Mutations in a nanobody directed at a Thermus YceI-like protein

The target is a lipid/polyisoprenoid-binding YceI-like domain-containing protein from Thermus.

Target sequence: MRALWVWMAVFSTLALAQTFEVASGEARYRVREELLGVGVADAVGATKAVTGRVVLKGPEAQGEFVVDLRELRSDQARRDNYLRQNTLQTDRFPTATFRPKRVEGLPNPLPRQGRYPVRVVGDLTLRDVTQEVVWEGEAVFGEEVRVSLKTEFPFERFRLVQPRVPVVLGVENRIRLEVELTLRRL

Starting nanobody, numbered sequentially rather than by an antibody scheme: QVQLQESGGGLVQPGGSLRLSCTASESIFRLADMGWYRQISGKERELVARISKDGSRIDYSDSVKGRFTITRDNTKNTVYLQMNSLKRGDTAVYYCNAELIDPLYDINIWGQGTQVTVSS

Backbone model:
């Protein structure tokens, strides 16, 4: 039996790459705690200082998102100063960076419109620690793409140390990160 | 629900005296700078007197200096405002305040207020 050597055309499957850029965004941290004289509350800080780009080729992602941690603000200026100086050391480590690797839950090719649950897997760097995290949420496709994502982890995952102060009676060992982005197509 | 228990308000004639009391839990009181504020009808809340948690710093507004005295009794977890030589202009709702200051927080806890009325 002779093998058929007829025309194995090399079909390069050109995955259509599409680039997205942050047009606007907000990144938040949220930690549940119990405070003397107040009770149970969330410590919440936020910044709009979010930039970045991602290139999507099917579920594969390549790029970087950057949050300027020096711009985090909460309802407590004392906590903001403490986080910058001690917990995050923003003079040495001014940014958090996220490098996406995969986006799961989107059609291929990417939709022009619609709401889709998504999972985003990639490497988060806080200070000198890099860990793989999974963001879960949704993407809303339209003229721009709106993304709402959440992830969570214990303090020790990034070697973060909780301050011990008398007013804080307890802290849940669960840091929640929340991000809202508006992405434009390039 | 009530974190600070105020008492001692009432009706008094000009030139008279009243003593306000405010009791807190030990956990709040030992960490707090304690104070009295007042709200005169139609005006913003203003400082009357303040005493630090160790008792070493005491502040009075100019309008009450020499007439009012703030003290704290750490064994009773109680702060007092002795109000002497009362004037019609001292008529207000008086609020107790506990301010908890630490490296992460500046928390203010307020009482419900007690009415002081200076009237003939």

Every structure and every statement about binding here comes from computation rather than experiment.

The starting nanobody serves as the parent, and the first design introduces L31Y in CDR1, where the leucine rests against P166 in a target loop. With L31Y present, the binder's hold on the target is predicted to loosen. The model cannot place the mutant with confidence, so its contacts are unknown. A tyrosine ring may be harder than leucine to accommodate beside the proline. The parent is kept.

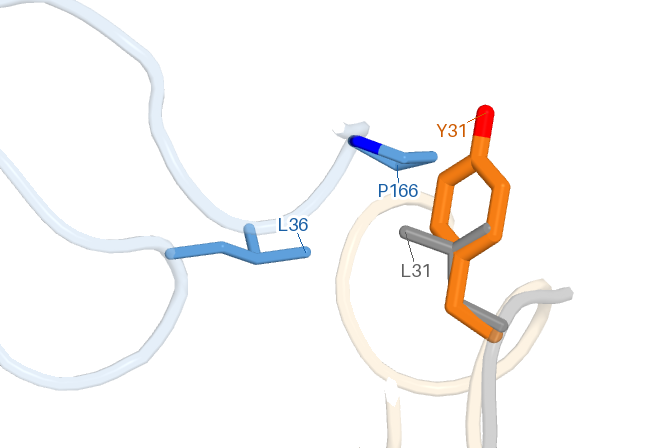
Binder mutation L31Y near target L36 and P166, with the old side chain in gray, the new one in orange and target residues in blue. Throughout, dashed lines are the polar contacts of just the one model drawn; the text goes by what most predictions agree on, which may be fewer bonds.

Y105D alters a CDR3 tyrosine that hydrogen bonds to target E33 and R79 and lies against target L35, Q76, V167 and V168. The mutation is predicted to leave the binder far less potent than the parent, and it is dropped. No reliable arrangement of the complex emerges. Aspartate is probably too short to reach the tyrosine's polar partners, and it brings a negative charge to a partly hydrophobic site that already contains a glutamate.

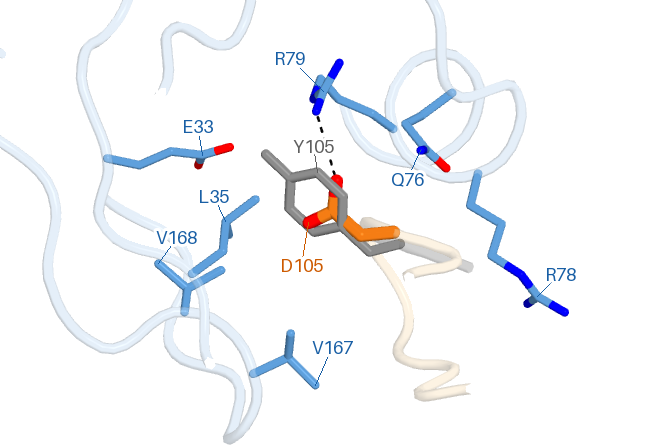
Binder mutation Y105D with target E33, L35, Q76, R79, V167 and V168.

I28L+Y105L combines a leucine in place of that tyrosine with a change in CDR1, where I28 touches target L36. The pair is expected to weaken binding greatly and is not retained. The modelled placement is again uncertain. Leucine at 105 keeps hydrophobic character but has no ring or hydrogen-bonding side chain. Given Y105D, loss of the tyrosine is the likelier cause, although the effect of I28L is not isolated.

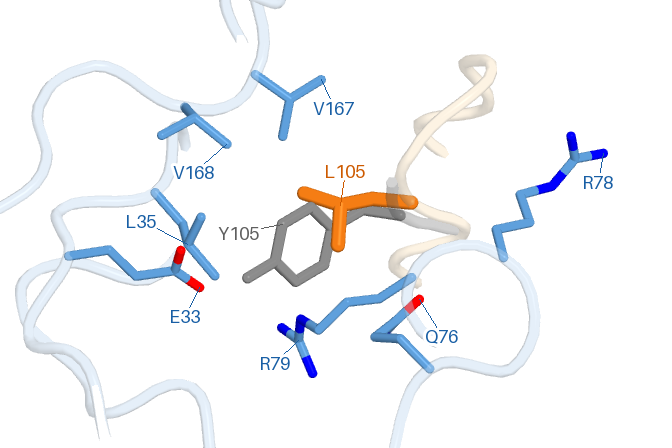
The Y105L part of binder design I28L+Y105L, with target E33, L35, Q76, R79, V167 and V168.

I107R replaces a CDR3 isoleucine that sits against L35 and V38, both in target strands. This change sharply decreases the binder's predicted affinity, so I107 stays. There is no dependable model of the mutant's contacts. A long, charged arginine would plausibly be a poor partner for these aliphatic side chains, which offer nothing to offset its charge.

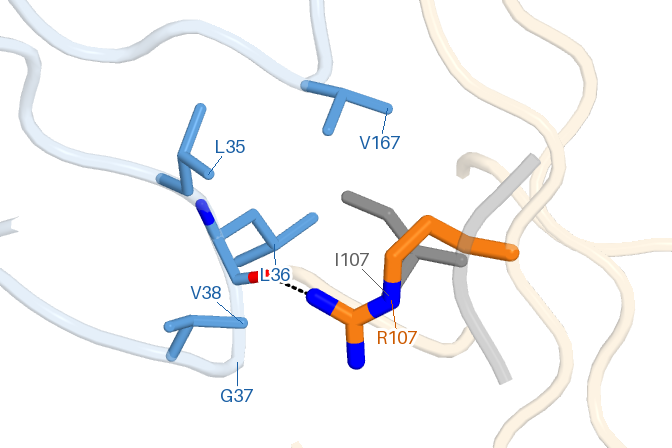
Binder mutation I107R with target L35, L36, G37, V38 and V167.

D106T changes a CDR3 residue whose backbone hydrogen bonds to target Q76. The mutant is predicted to bind about as well as the parent. T106 preserves the backbone bond and adds a hydrogen bond to target R78, while binder L100 loses contact with target L36. The position probably tolerates the exchange because its original contact is made by the main chain. The added bond brings no net benefit, and the parent is unchanged.

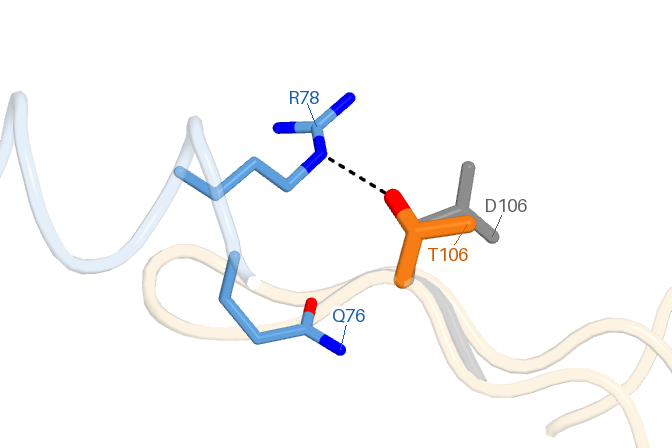
Binder mutation D106T with target Q76 and R78.

Y105A+I107F removes the tyrosine that bonds to target E33 and R79 and enlarges the residue facing target L35 and V38. Predicted binding deteriorates severely, and neither mutation is adopted. The complex cannot be modelled with confidence. Alanine would leave most of the tyrosine's space empty, which could explain the result by itself. Whether phenylalanine suits position 107 therefore remains open.

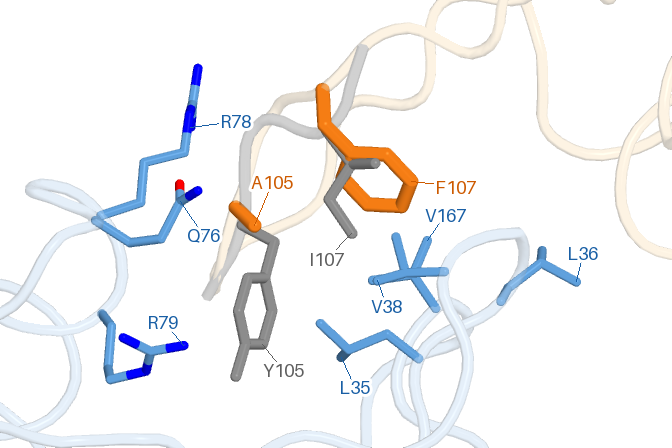
Binder design Y105A+I107F with target L35, V38, Q76, R79 and V167.

D102S acts on a CDR3 aspartate that contacts target V165 and V167, bonds to the backbone of V167, and uses its own backbone to bond to target R78. With serine here, the modelled hold on the target stays about the same. S102 bonds to the backbone of target P166 instead and touches P166 and V167. Elsewhere, binder Y105 comes to lie against target R79, and binder L31 loses target P166. A small polar side chain that can engage this loop's backbone seems sufficient, even without a charge. The parent keeps D102.

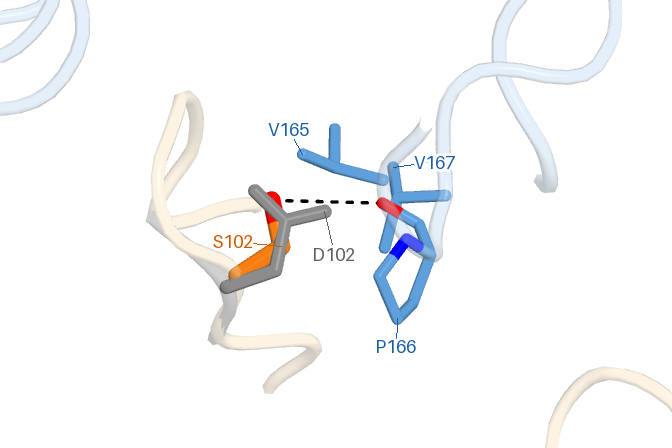
Binder mutation D102S with target V165, P166 and V167.

L100W places tryptophan at a CDR3 position where leucine meets target L36. The mutation is predicted to render the binder much less potent and is discarded. The model gives no trustworthy placement. The indole ring may be too large for the available space, or it may disturb the shape of CDR3.

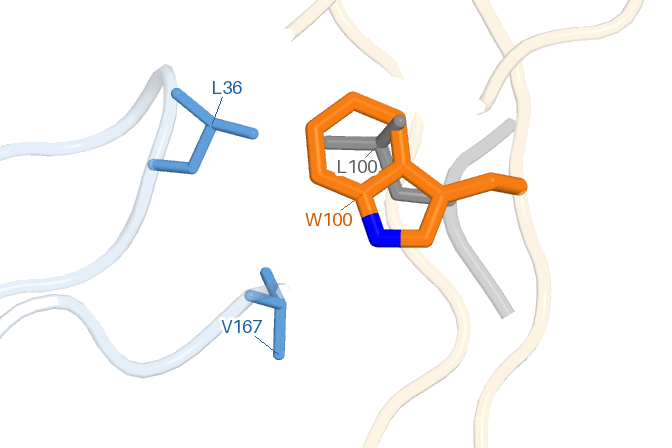
Binder mutation L100W with target L36 and V167.

L104G strips the side chain from a CDR3 residue that nestles against target R79, Y82, P163 and V165 and forms a backbone-to-backbone hydrogen bond with R79. The mutation is expected to leave binding essentially as it is. G104 retains only the backbone bond, but binder L100, D102 and Y105 gain contacts with target V167, P166 and R79, respectively. These may compensate for the missing side chain, which appears dispensable despite its extensive contacts. The parent is retained.

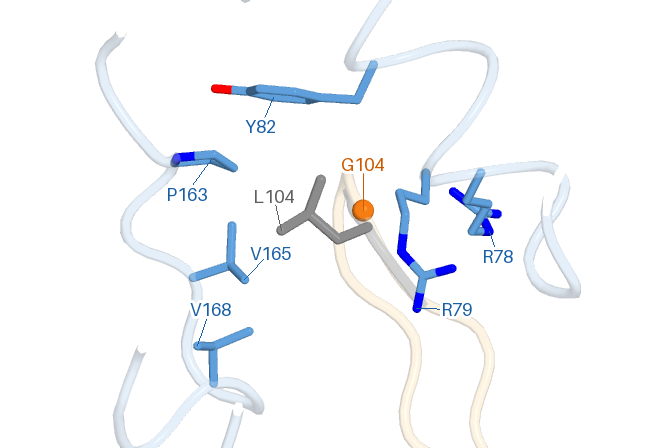
Binder mutation L104G with target R79, Y82, P163 and V165.

P103I+L104H changes the same leucine together with the preceding proline, which touches target V165. The pair does not appreciably alter predicted affinity. I103 reaches target Y82 and P163 as well as V165, and H104 keeps the leucine's partners and backbone bond. Binder L100 gains target V167, binder Y105 gains target V165, and binder D102 trades target V165 for P166. The wider contact brings no evident advantage, although opposing effects of the mutations cannot be excluded. Neither is carried forward.

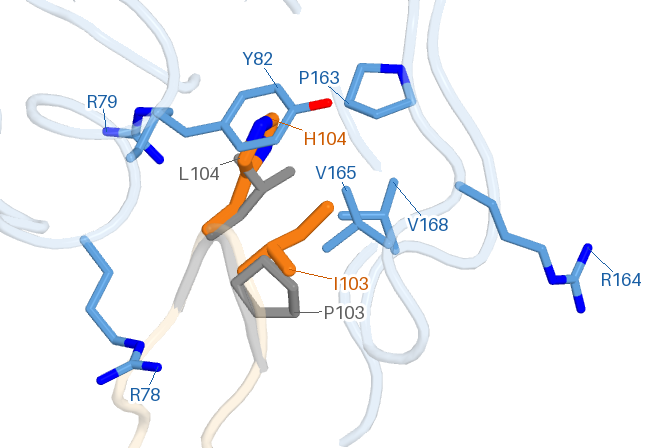
Binder design P103I+L104H with target R79, Y82, P163 and V165.

L100S puts a small polar residue in place of the leucine adjoining target L36. The mutant is predicted to bind far worse, so the leucine remains. Its position on the target is unresolved. Since tryptophan is also strongly disfavored, the site probably calls for a medium-sized hydrophobic side chain. D106T loses the L36 contact without a predicted penalty, which suggests that L100 may also help to shape CDR3.

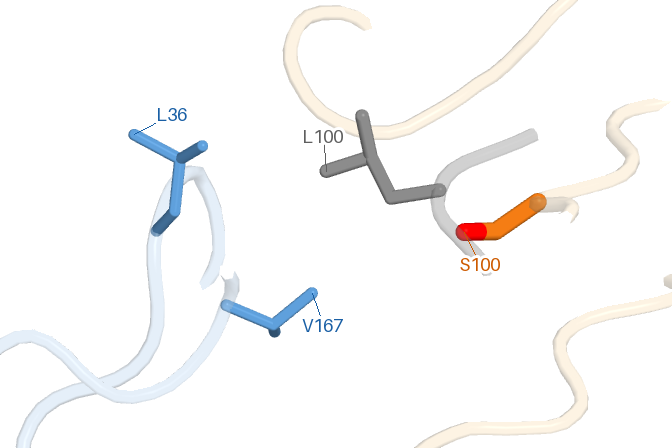
Binder mutation L100S with target L36 and V167.

P103Y replaces the proline next to target V165, with no accompanying change. Predicted binding improves, and this design becomes the parent. Y103 only grazes target R78, while binder L100 gains contact with target V167 and binder D102 stops resting against it. These contacts do not explain the gain. Release of proline's backbone constraint may help, but P103I+L104H also removes the proline and shows no benefit, so this is at most a partial explanation.

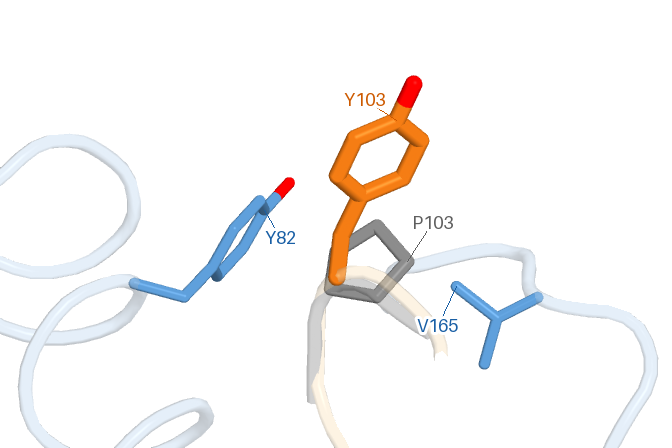
Binder mutation P103Y with target Y82 and V165.

Y103D exchanges that tyrosine, with its marginal contact to target R78, for aspartate. With Y103D present, the hold on the target is predicted to tighten further, and the design is the new parent. D103 lies against Y82 in a target helix. Binder D102 now contacts target P166 and V167 and bonds to the V167 backbone, whereas binder L100 loses V167. The shorter side chain may let the loop settle more favorably. Its negative charge could also suit nearby target R78 and R79, although no salt bridge is modelled.

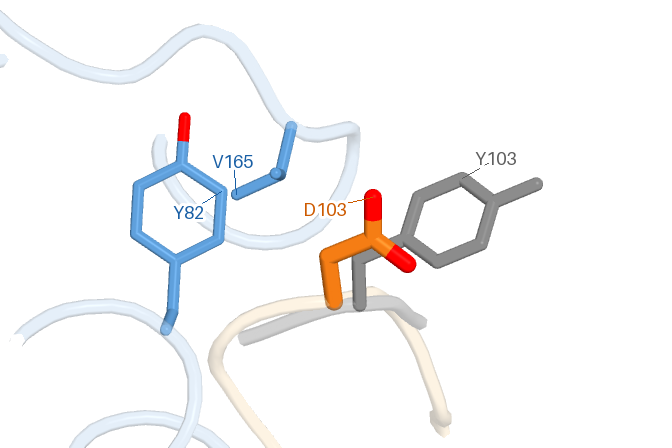
Binder mutation Y103D with target Y82 and V165.

S27A+L104M changes a CDR1 serine that scarcely reaches target L36, along with the leucine lying against target R79, Y82, P163 and V165. The pair is predicted to make the binder more potent, and both mutations enter the parent. A27 now rests against target L36, and M104 keeps the leucine's partners and backbone bond. Alanine may be a better neighbor than serine for a hydrophobic side chain, and flexible methionine may fit its site more comfortably. Neither is tested alone, so the gain belongs to the pair.

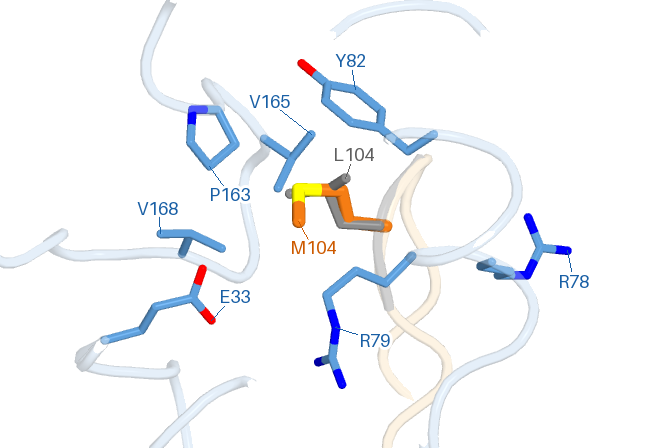
The L104M part of binder design S27A+L104M, with target R79, Y82, P163 and V165.

A27F+L31M alters the CDR1 residues that touch target L36 and P166, respectively. The combination is expected to weaken binding and is set aside. Despite its size, F27 only brushes target L36, while M31 contacts both L36 and P166. The ring may not fit where alanine does. However, L31Y is also unfavorable, so replacing L31 could contribute, and the effects cannot be separated.

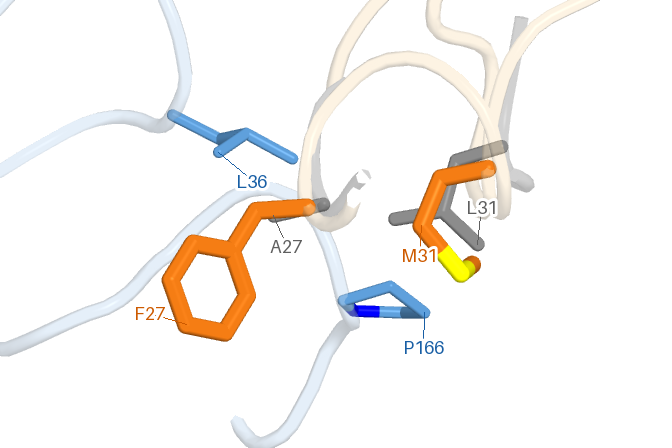
Binder design A27F+L31M with target L36 and P166.

I101W+M104Y introduces aromatic residues in CDR3. In the parent, I101 lies against target R78, and M104 occupies the site formed by target R79, Y82, P163 and V165. Together the changes decrease predicted affinity, and the parent stands. W101 still contacts R78, and Y104 keeps the methionine's interactions and extends to target V168. Binder Y105 comes to rest against target E33, but binder I107 loses target V38. The added bulk may displace the loop from that hydrophobic contact, although neither mutation can be singled out.

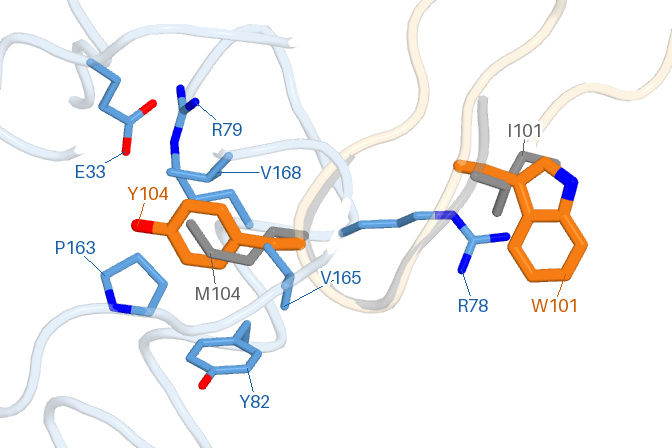
Binder design I101W+M104Y with target R78, R79, Y82, P163, V165 and V168.

The best design overall is S27A+P103D+L104M, named relative to the starting nanobody. It is predicted to bind far better than the start, and its interface is modelled with confidence.

Final sequence: QVQLQESGGGLVQPGGSLRLSCTASEAIFRLADMGWYRQISGKERELVARISKDGSRIDYSDSVKGRFTITRDNTKNTVYLQMNSLKRGDTAVYYCNAELIDDMYDINIWGQGTQVTVSS

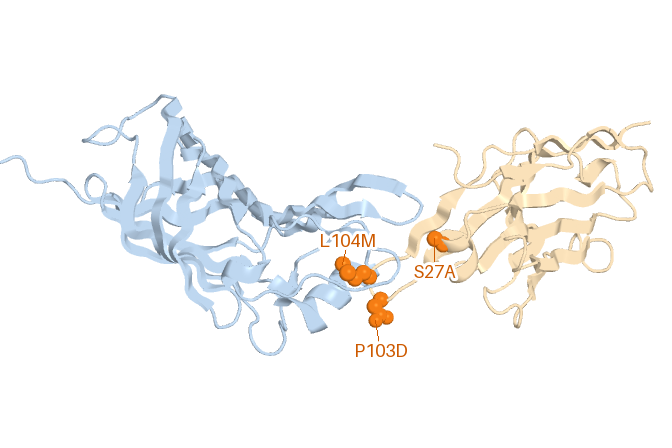
The whole final complex, with the target in pale blue, the binder in pale orange and the side chains that differ from the start as orange spheres.

For this target, the predictions favor an interface carried mainly by CDR3. They favor tyrosine at binder position 105, where a ring and hydroxyl can serve both the hydrophobic target residues L35, V167 and V168 and the charged E33 and R79. They also favor medium aliphatic side chains beside the target's L35, L36 and V38, namely leucine at binder position 100 and isoleucine at 107. In CDR1, the best model keeps I28 against target L36 and L31 against target P166.

The predictions allow more freedom at binder positions 102, 104 and 106, where hydrogen bonds involve the main chain of one or both partners. Aspartate or serine suits 102, and aspartate or threonine suits 106. At 103, aspartate is preferred to tyrosine, and tyrosine to proline, while alanine at 27 and methionine at 104 are favored as a pair. The changes to avoid, by these predictions, are loss of Y105, arginine at 107, tryptophan or serine at 100, tyrosine at 31, and the bulkier combinations A27F+L31M and I101W+M104Y. Additional contacts alone are not a dependable sign of better predicted binding.